Editing a minibinder against a UspA domain-containing protein

The target is a UspA domain-containing protein from Betaproteobacteria.

Target sequence: MKILVAVDGSKFSLHAVKYAAKLVAGLQSGPHSITLICVHDDTGLNHAKSFVGKAAVADYLREVCEKELKPARKLLEAAGIRHDMVERTGHVAKEILDCAGKGKFDLVVLGSKGRGAIADLLIGSVAQRVLAAARQPVLLVK

Starting binder: SRPPYARVGGLIAYYFRTDDEPVFLFSPLNDEEARAIAERIVEQIIRLLDEDGRPLSEEEAEELAAALS

In silico complex, binder last:
Amino acid sequence: MKILVAVDGSKFSLHAVKYAAKLVAGLQSGPHSITLICVHDDTGLNHAKSFVGKAAVADYLREVCEKELKPARKLLEAAGIRHDMVERTGHVAKEILDCAGKGKFDLVVLGSKGRGAIADLLIGSVAQRVLAAARQPVLLVK
Amino acid sequence: SRPPYARVGGLIAYYFRTDDEPVFLFSPLNDEEARAIAERIVEQIIRLLDEDGRPLSEEEAEELAAALS
């Protein structure tokens, strides 16, 4: 089972990684893996690209992604779970959907901010956009 | 036995509680392959994580549909 988990450095995304890790750790037979995806929207950085160069902006975003991925990577390493990491720039939901489709993932996992009751459920714009277009099941972890 | 699901805005929704935090599994309503995968995941959640799903009430399903619209 190939699982794609979105990570943005928040405690909500880390909870999602933890849940996915528990799910995978209990599976038997066949290869199972988690891919962590970190996406940064770079549309607000066009001026910076012109000033310091595209390579400098790309290096900055890569450093941000590495920092955000680190707690999730350490969690999966400690659990002994097969994993890799993907860094993207662009529209967050679009990049998640593209990766999920092209990578032929079975499940997309997202963290979501909320107050714990369904009446107070806050589904963020990224999750709404992913749910609207995903061909895969989507697990929303609060 | 299989936990019940709700139909929400073109999706099938399963609801689980874990440590007082809700977990939702969504699947496209008219996609048999995605539904088959979703049902396998539901079975793994129940058996491996020892979590019971429960049905959404009509009120809960309506609130979720509003949040997704």
């Amino acid at each position: 089972m190939k699982i794609l988990v979105a990570v943005d450095g928040s405690k909500f995304s880390l909870h999602a990684v933890k849940y996915a890790a528990k799910l995978v750790a209990g599976l038997q037979s066949g290869p199972h893996s988690i891919t962590l995806i970190c996406v940064h929207d770079d549309t607000g950085l066009n001026h910076a690209k012109s000033f310091v160069g595209k390579a400098a902006v790309a290096d900055y975003l890569r450093e941000v992604c590495e920092k955000e991925l680190k707690p999730a990577r350490k969690l999966l390493e400690a659990a002994g779970i097969r994993h890799d990491m993907v860094e993207r720039t662009g529209h967050v939901a679009k990049e998640i959907l593209d990766c999920a489709g092209k990578g032929k993932f079975d499940l997309v996992v997202l963290g979501s901010k909320g107050r714990g009751a369904i009446a107070d459920l806050l589904i963020g714009s990224v999750a709404q956009r992913v749910l609207a277009a995903a061909r895969q099941p989507v697990l929303l972890v609060k | 036995s299989r936990p019940p699901y709700a139909r929400v805005g073109g999706l099938i929704a399963y609801y689980f509680r874990t440590d007082d935090e809700p977990v939702f599994l969504f699947s496209p309503l008219n996609d048999e392959e995605a539904r088959a995968i979703a049902e396998r995941i539901v079975e793994q959640i129940i058996r491996l994580l020892d979590e019971d799903g429960r049905p959404l009430s009509e009120e809960e399903a309506e609130e979720l549909a509003a949040a997704l619209s």

All structures and binding outcomes described here were predicted by computation, and none was measured in an assay.

Trial 1 made D31E + I45Y in the starting binder, the first template. Binder loop residue D31 had grazed target R135, and I45, in helix 1, had lightly touched target Y19, L23 and L139. The variant ranked far worse. No reliable pose emerged, so any explanation is tentative, but tyrosine may have been too bulky for the space between helix and target.

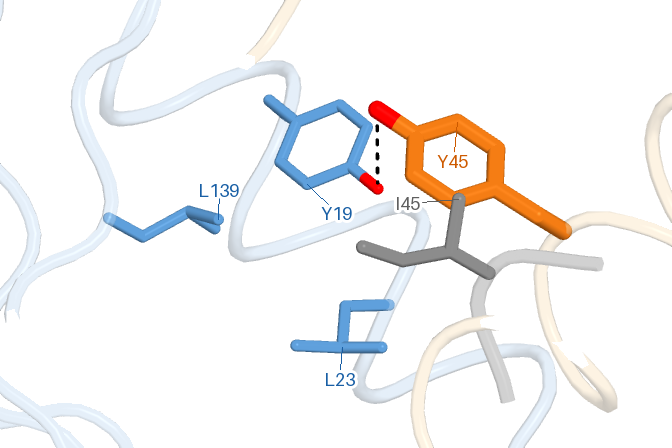
I45Y is shown near target Y19, L23 and L139, with the old side chain gray, the new one orange and target residues blue. Throughout, dashed lines are the polar contacts of just the one model drawn; a bond that most other predictions lack is treated as absent in the text.

Trial 2 tried L48G + L64N + L68E. Binder L48, in helix 1, had rested on target G26 and L27; in helix 2, L64 had brushed target L121 and I123, and L68 had leaned on I123. Predicted binding was worse. None of the replacements held a steady contact, and binder L49 and E51 lost interactions with target Y19. Removing so much hydrophobic surface probably loosened both helices' hold.

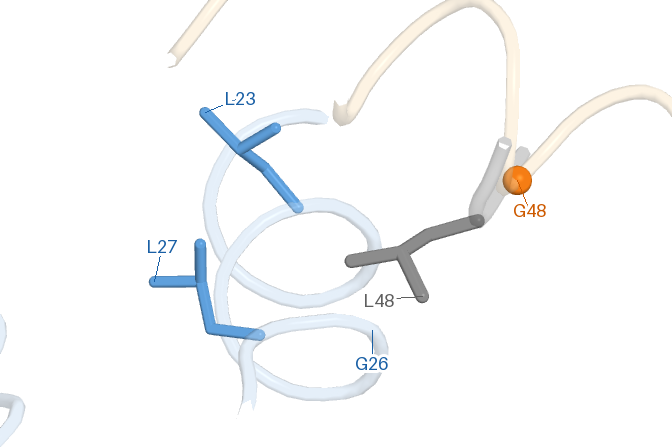
L48G is shown with target L23, G26 and L27.

Trial 3 introduced A34Y + L68F. Binder A34, in helix 1, had only skimmed target R135 and P137, while L68 had contacted target I123. This design ranked worse. Y34 lay against target R135, Q136 and P137, but F68 switched to target L131, and the backbone hydrogen bond from binder A67 to target Q128 disappeared. The larger ring may have displaced the end of helix 2.

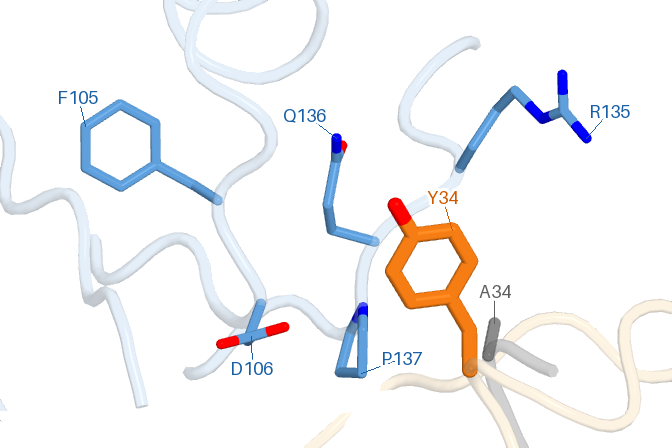
A34Y is shown beside target R135, Q136 and P137.

Trial 4 combined F24E + E51N. Binder F24, in strand 3, had nestled against target I118 and L121 and shared a backbone hydrogen bond with target L140. Binder loop residue E51 had hydrogen-bonded to target Y19. The result was predicted to bind far worse. E24 kept the backbone bond and formed a salt bridge with target K142, but left the hydrophobic pair, while N51 made no lasting contact. The salt bridge was apparently poor compensation.

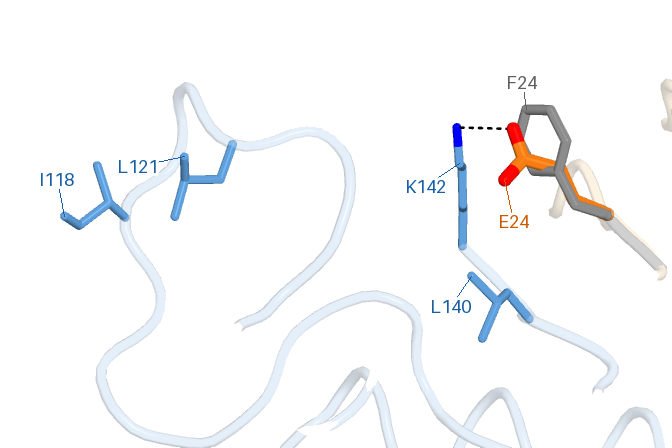
F24E is shown among target I118, L121, L140 and K142.

Trial 5 made I45T + L48A in helix 1. Binder I45 had grazed target Y19, L23 and L139, and L48 had covered target G26 and L27. The pair ranked worse than the template. T45 no longer reached L139, and A48 retained only G26, suggesting that the smaller side chains left this hydrophobic face underfilled.

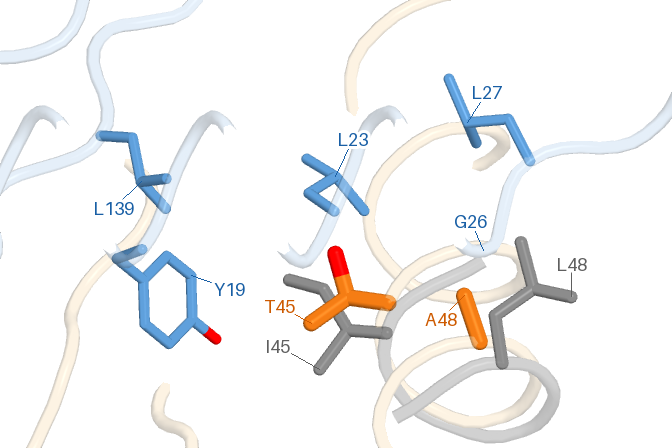
L48A + I45T is shown with target Y19, L23, G26, L27 and L139.

Trial 6 tested V23F + L25M + Q44V. In binder strand 3, V23 had sat against target Y19, L139 and V141, and L25 against L139; Q44, in helix 1, had touched target L27. The ranking was worse. F23 lost V141, although M25 added target P137 and V44 added target L23 and G26. The broader contact may have come at the expense of strand fit, since valine favors a β-strand and binder P22 also stopped packing on target K142.

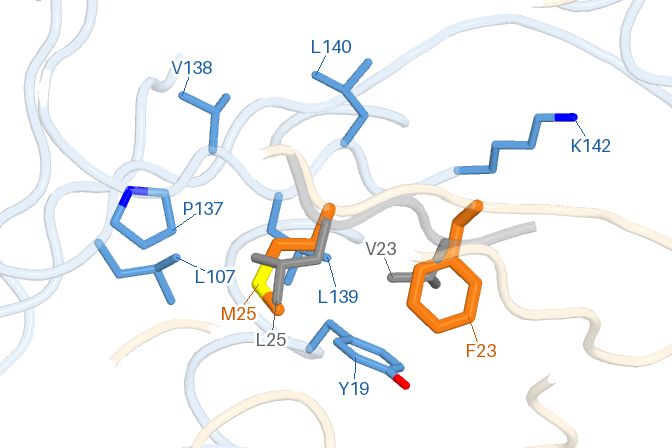
V23F + L25M is shown near target Y19, P137 and L139.

Trial 7 brought in R17E + L49Q. Binder R17, in strand 2, had had no steady target partner, whereas L49, in helix 1, had lain against target Y19, K22 and L23. The design was predicted to bind better and became the template. Q49 hydrogen-bonded to Y19, while binder E51 lost its bond to that tyrosine. Binder L48 shifted from target G26 to Y19, and binder E21 gained contact with target H15 and a salt bridge to K22. A polar partner plausibly suited the tyrosine's hydroxyl, but E17, though still out of contact, could have helped through charge.

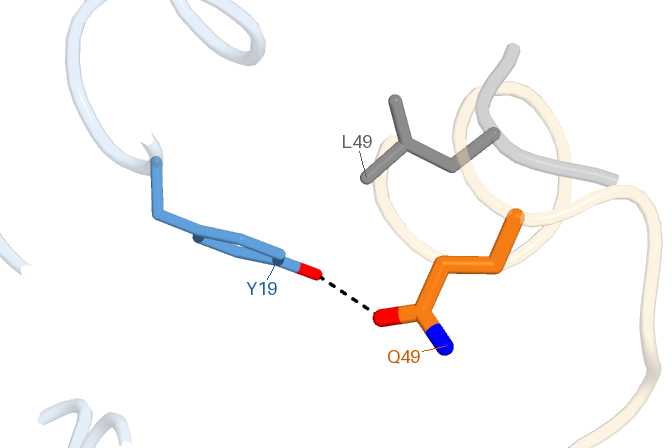
L49Q is shown beside target Y19, with the old binder laid onto the new pose.

Trial 8 applied A38I + L48W + L56W to this new template. Binder A38, in helix 1, had met target P137, L48 had rested on target Y19 and K22, and loop residue L56 had brushed target I118. The variant ranked far worse. I38 kept P137, W48 added target L23, and W56 pressed on I118, but the binder's E21 salt bridge and Q49 hydrogen bond vanished. The added bulk probably disturbed those polar pairings.

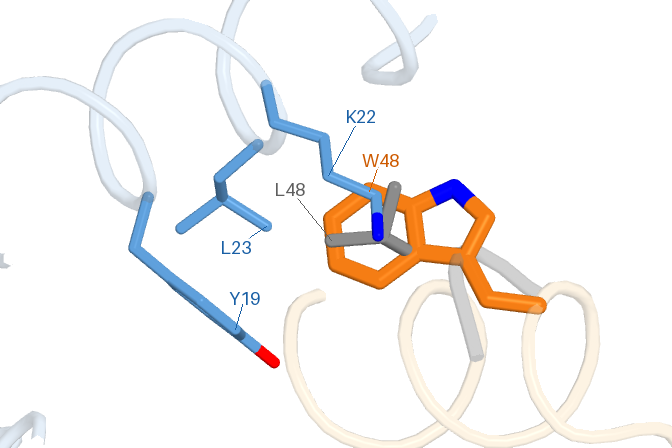
L48W is shown against target Y19, K22 and L23.

Trial 9 made D20Q + E63I + L68Y. Binder loop residue D20 had skimmed target H15 and K142, and E63, in helix 2, had skimmed target I118 and A119. Binder L68 had contacted target I123 and L131. Binding was predicted to be worse. Q20 and I63 remained marginal, while Y68 left I123 and only grazed target Q128, L131 and A132. As with phenylalanine, a ring seemed to fit here less well than leucine.

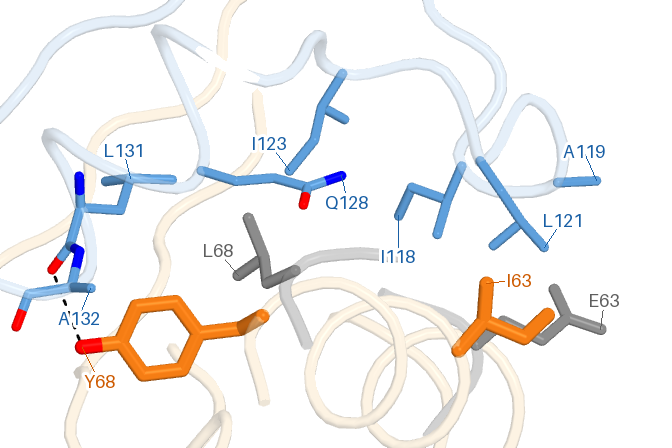
L68Y + E63I is shown with target I118, A119, I123, Q128, L131 and A132.

Trial 10 tried T18D + P22E + D31S. Binder loop residue T18 had made no steady target contact. P22, in strand 3, had touched target K142 and shared a backbone hydrogen bond with it, and binder D31 had formed a salt bridge with target R135 in this template. The design ranked better and took over as the template. E22 kept the K142 interactions and hydrogen-bonded to the backbone of target G116, while binder E21 gained a hydrogen bond to target H15. D18 stayed out of contact and S31 barely reached R135. The new hydrogen bonds may explain the gain, though no edit was tested alone.

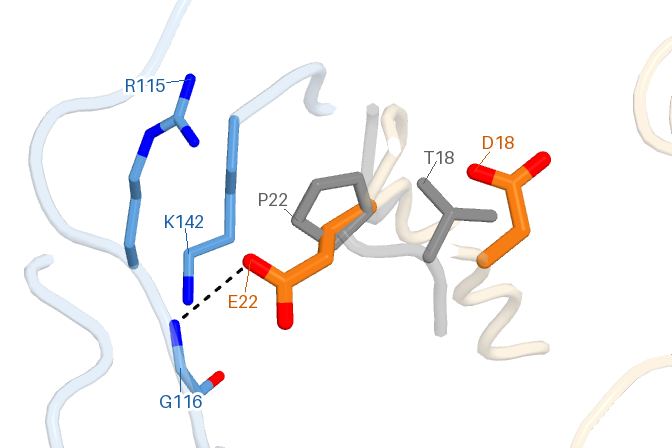
P22E + T18D is shown near target R115, G116 and K142.

Trial 11 combined F24N + L25Y + I37E. Binder F24 had covered target I118 and L121, L25 had touched target L139, and I37, in helix 1, had lain against target D106 and P137. This ranked far worse, and no trustworthy pose was found. Likely liabilities included the lost phenyl ring, a bulky tyrosine in the strand, and a glutamate placed beside the acidic D106.

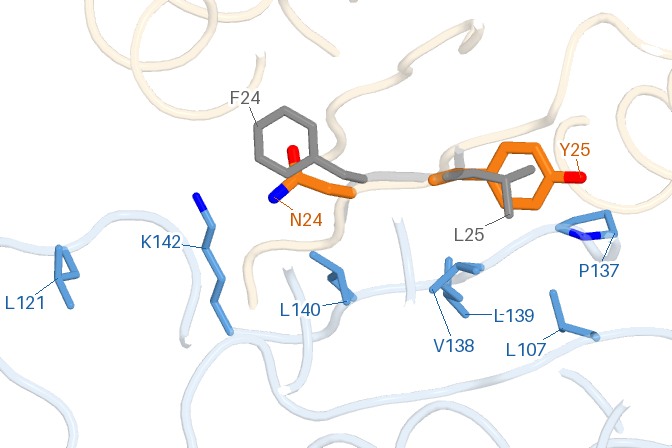
F24N + L25Y is shown with target L121, L139 and L140.

Trial 12 introduced E21R + F24D. Binder loop residue E21 had hydrogen-bonded to target H15, touched Y19 and paired with K22, while binder F24 had rested on target I118 and L121. The pair was predicted to bind far worse. Without a dependable pose the cause remained uncertain, but arginine could repel K22, and aspartate would suit a hydrophobic patch poorly.

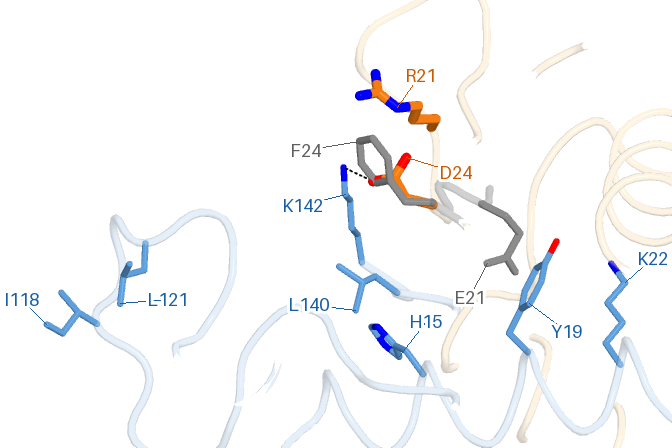
F24D + E21R is shown with target H15, Y19, K22, I118 and L121.

Trial 13 made E22L + V23F + A38D. Binder E22 had engaged target G116 and K142, V23 had contacted target Y19, L139 and V141, and A38 had sat against target P137. The variant ranked far worse. L22 kept K142 but lost G116, F23 lost L139, and binder E21 lost its salt bridge to target K22. D38 still met P137, putting a charge against a nonpolar ring. Any of these could have contributed.

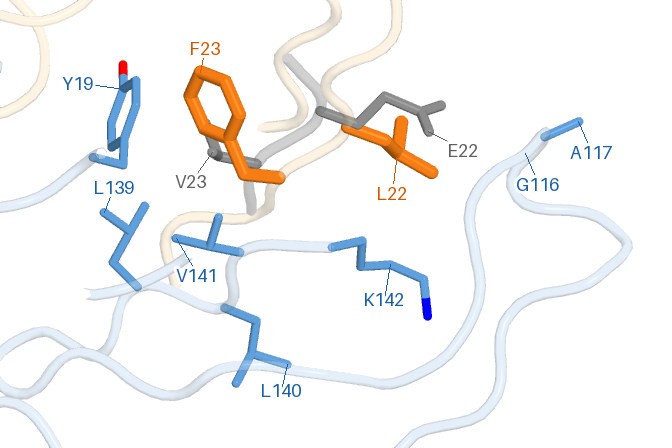
E22L + V23F is shown near target Y19, G116, L139, V141 and K142.

Trial 14 tested L11S + F26M + E60S. Binder L11, in strand 2, had touched target L131. F26, in strand 3, had contacted target L131 and L140, with a backbone hydrogen bond to V138, and E60, in helix 2, had leaned on target I118. The ranking was worse. S11 lost contact, M26 kept L131 and the backbone bond but lost L140, and S60 only brushed I118 and A119. Thinner coverage of the hydrophobic surface was the likely cost.

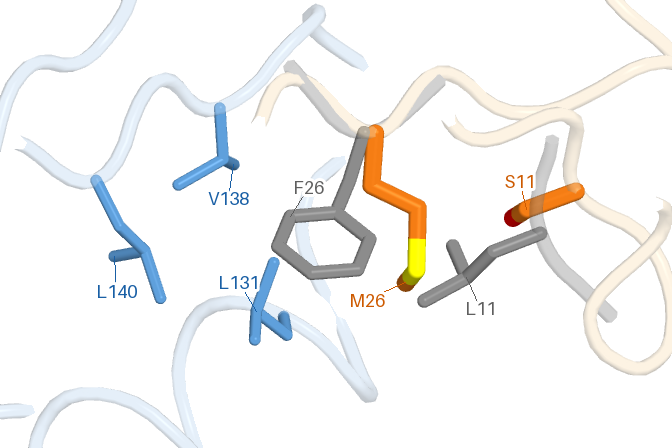
F26M + L11S is shown with target L131, V138 and L140.

Trial 15 tried I41V + Q44E in helix 1. Binder I41 had contacted target M1, L107 and P137, while Q44 had touched target L23 and L27 and hydrogen-bonded to the backbone of G26. Predicted binding was about the same, and the template was kept. V41 lost P137, and E44 retained only L27. The lost contacts apparently mattered little, or were offset in some way the contacts did not reveal.

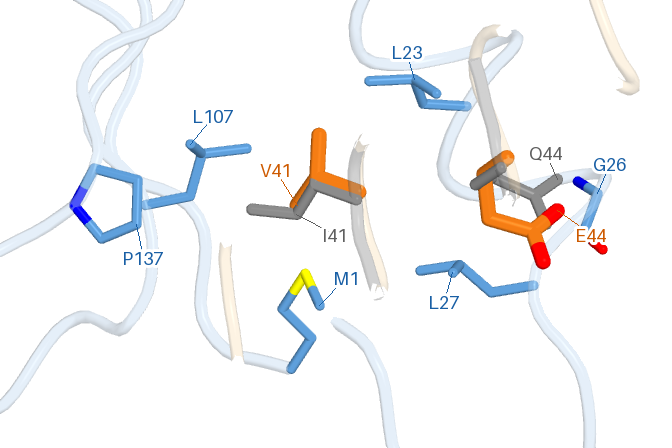
I41V + Q44E is shown with target M1, L23, G26, L27, L107 and P137.

Trial 16 made E21R + E22K + L68K. Binder E21 had engaged target H15, Y19 and K22, E22 had engaged target G116 and K142, and L68 had rested on target I123. This design ranked far worse. R21 lay against target H15, Y19 and V141 without the earlier polar bonds. Binder K22 lost G116, and K68 had no steady partner. Positive charges near the target's lysines were probably unfavorable, as was the loss of leucine.

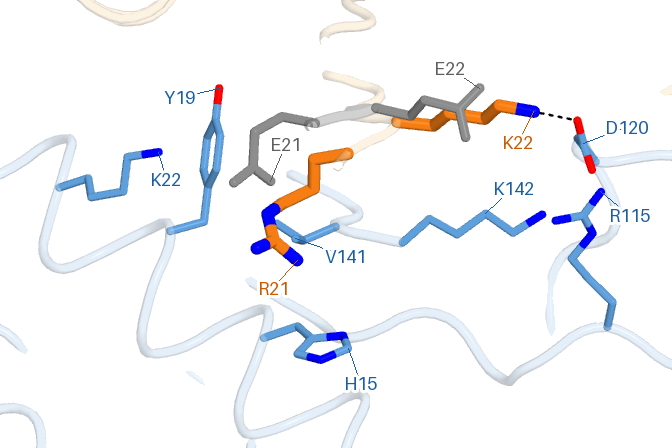
E22K + E21R is shown near target H15, Y19, K22, R115 and K142.

Trial 17 introduced D19A + D50G at binder loop positions that had made no steady target contact. The ranking was essentially unchanged, so the template stayed. Neither new residue engaged the target, and binder L48 slipped off target L23. Positions without a target partner could plausibly absorb such edits.

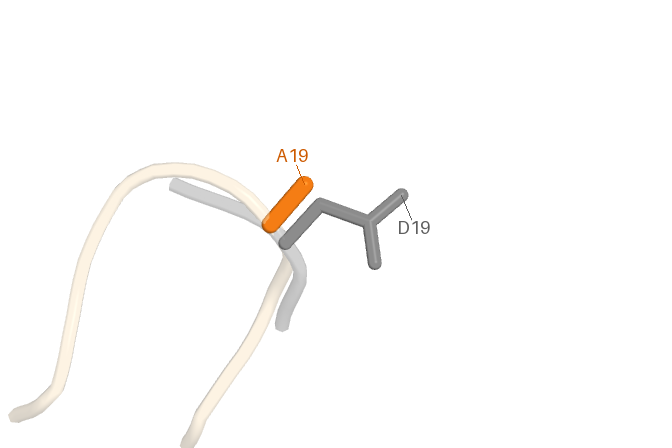
D19A is shown with no target residue close enough to draw.

Trial 18 combined L11M + V23F. Binder L11 had contacted target L131, and V23 had sat against target Y19, L139 and V141. The variant was predicted to bind worse. M11 only grazed L131. F23 kept valine's partners, but binder I41 lost target P137 and binder L48 lost Y19, suggesting that the ring nudged helix 1 aside. The methionine may have shared the blame.

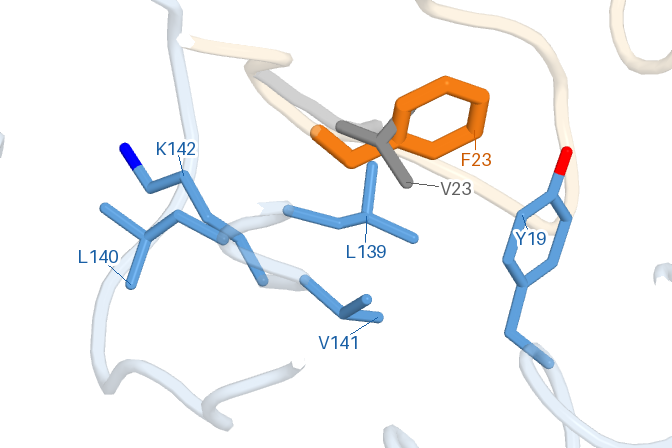
V23F is shown against target Y19, L139 and V141.

The best design overall came from trial 10 and carried R17E + T18D + P22E + D31S + L49Q. It ranked far better than the starting binder, and its interface was predicted with confidence.

Final binder: SRPPYARVGGLIAYYFEDDDEEVFLFSPLNSEEARAIAERIVEQIIRLQDEDGRPLSEEEAEELAAALS

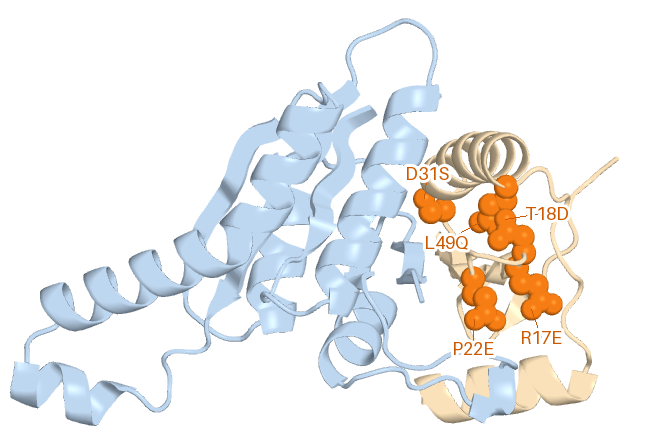
The whole final complex is shown with the target pale blue, the binder pale orange and side chains that differ from the start as orange spheres.

The predictions favor a binder whose strand 3 pairs through its backbone with target V138, L140 and K142. Along that strand, they favor compact V23 against target Y19, L139 and V141, L25 against L139, and aromatic F24 and F26 over target I118, L121, L131 and L140. Around it, they favor leucines at binder positions 11, 48 and 68, facing target L131, the Y19–L23 surface and I123 respectively, with nonpolar I37, A38 and isoleucine or valine at 41 covering the region around target P137 and L107.

At the polar margin, the favored binder residues are E21 toward target H15 and K22, E22 toward G116 and K142, and Q49 toward Y19. Designs fared poorly with polar residues at binder position 24, positive charges at 21 and 22, phenylalanine at 23, or much smaller or larger side chains at 45 and 48, and also whenever L68 was replaced. Because edits always came in groups, these preferences are inferences, but together they suggest preserving a close hydrophobic fit and adding well-placed hydrogen bonds at its edge, rather than simply adding bulk.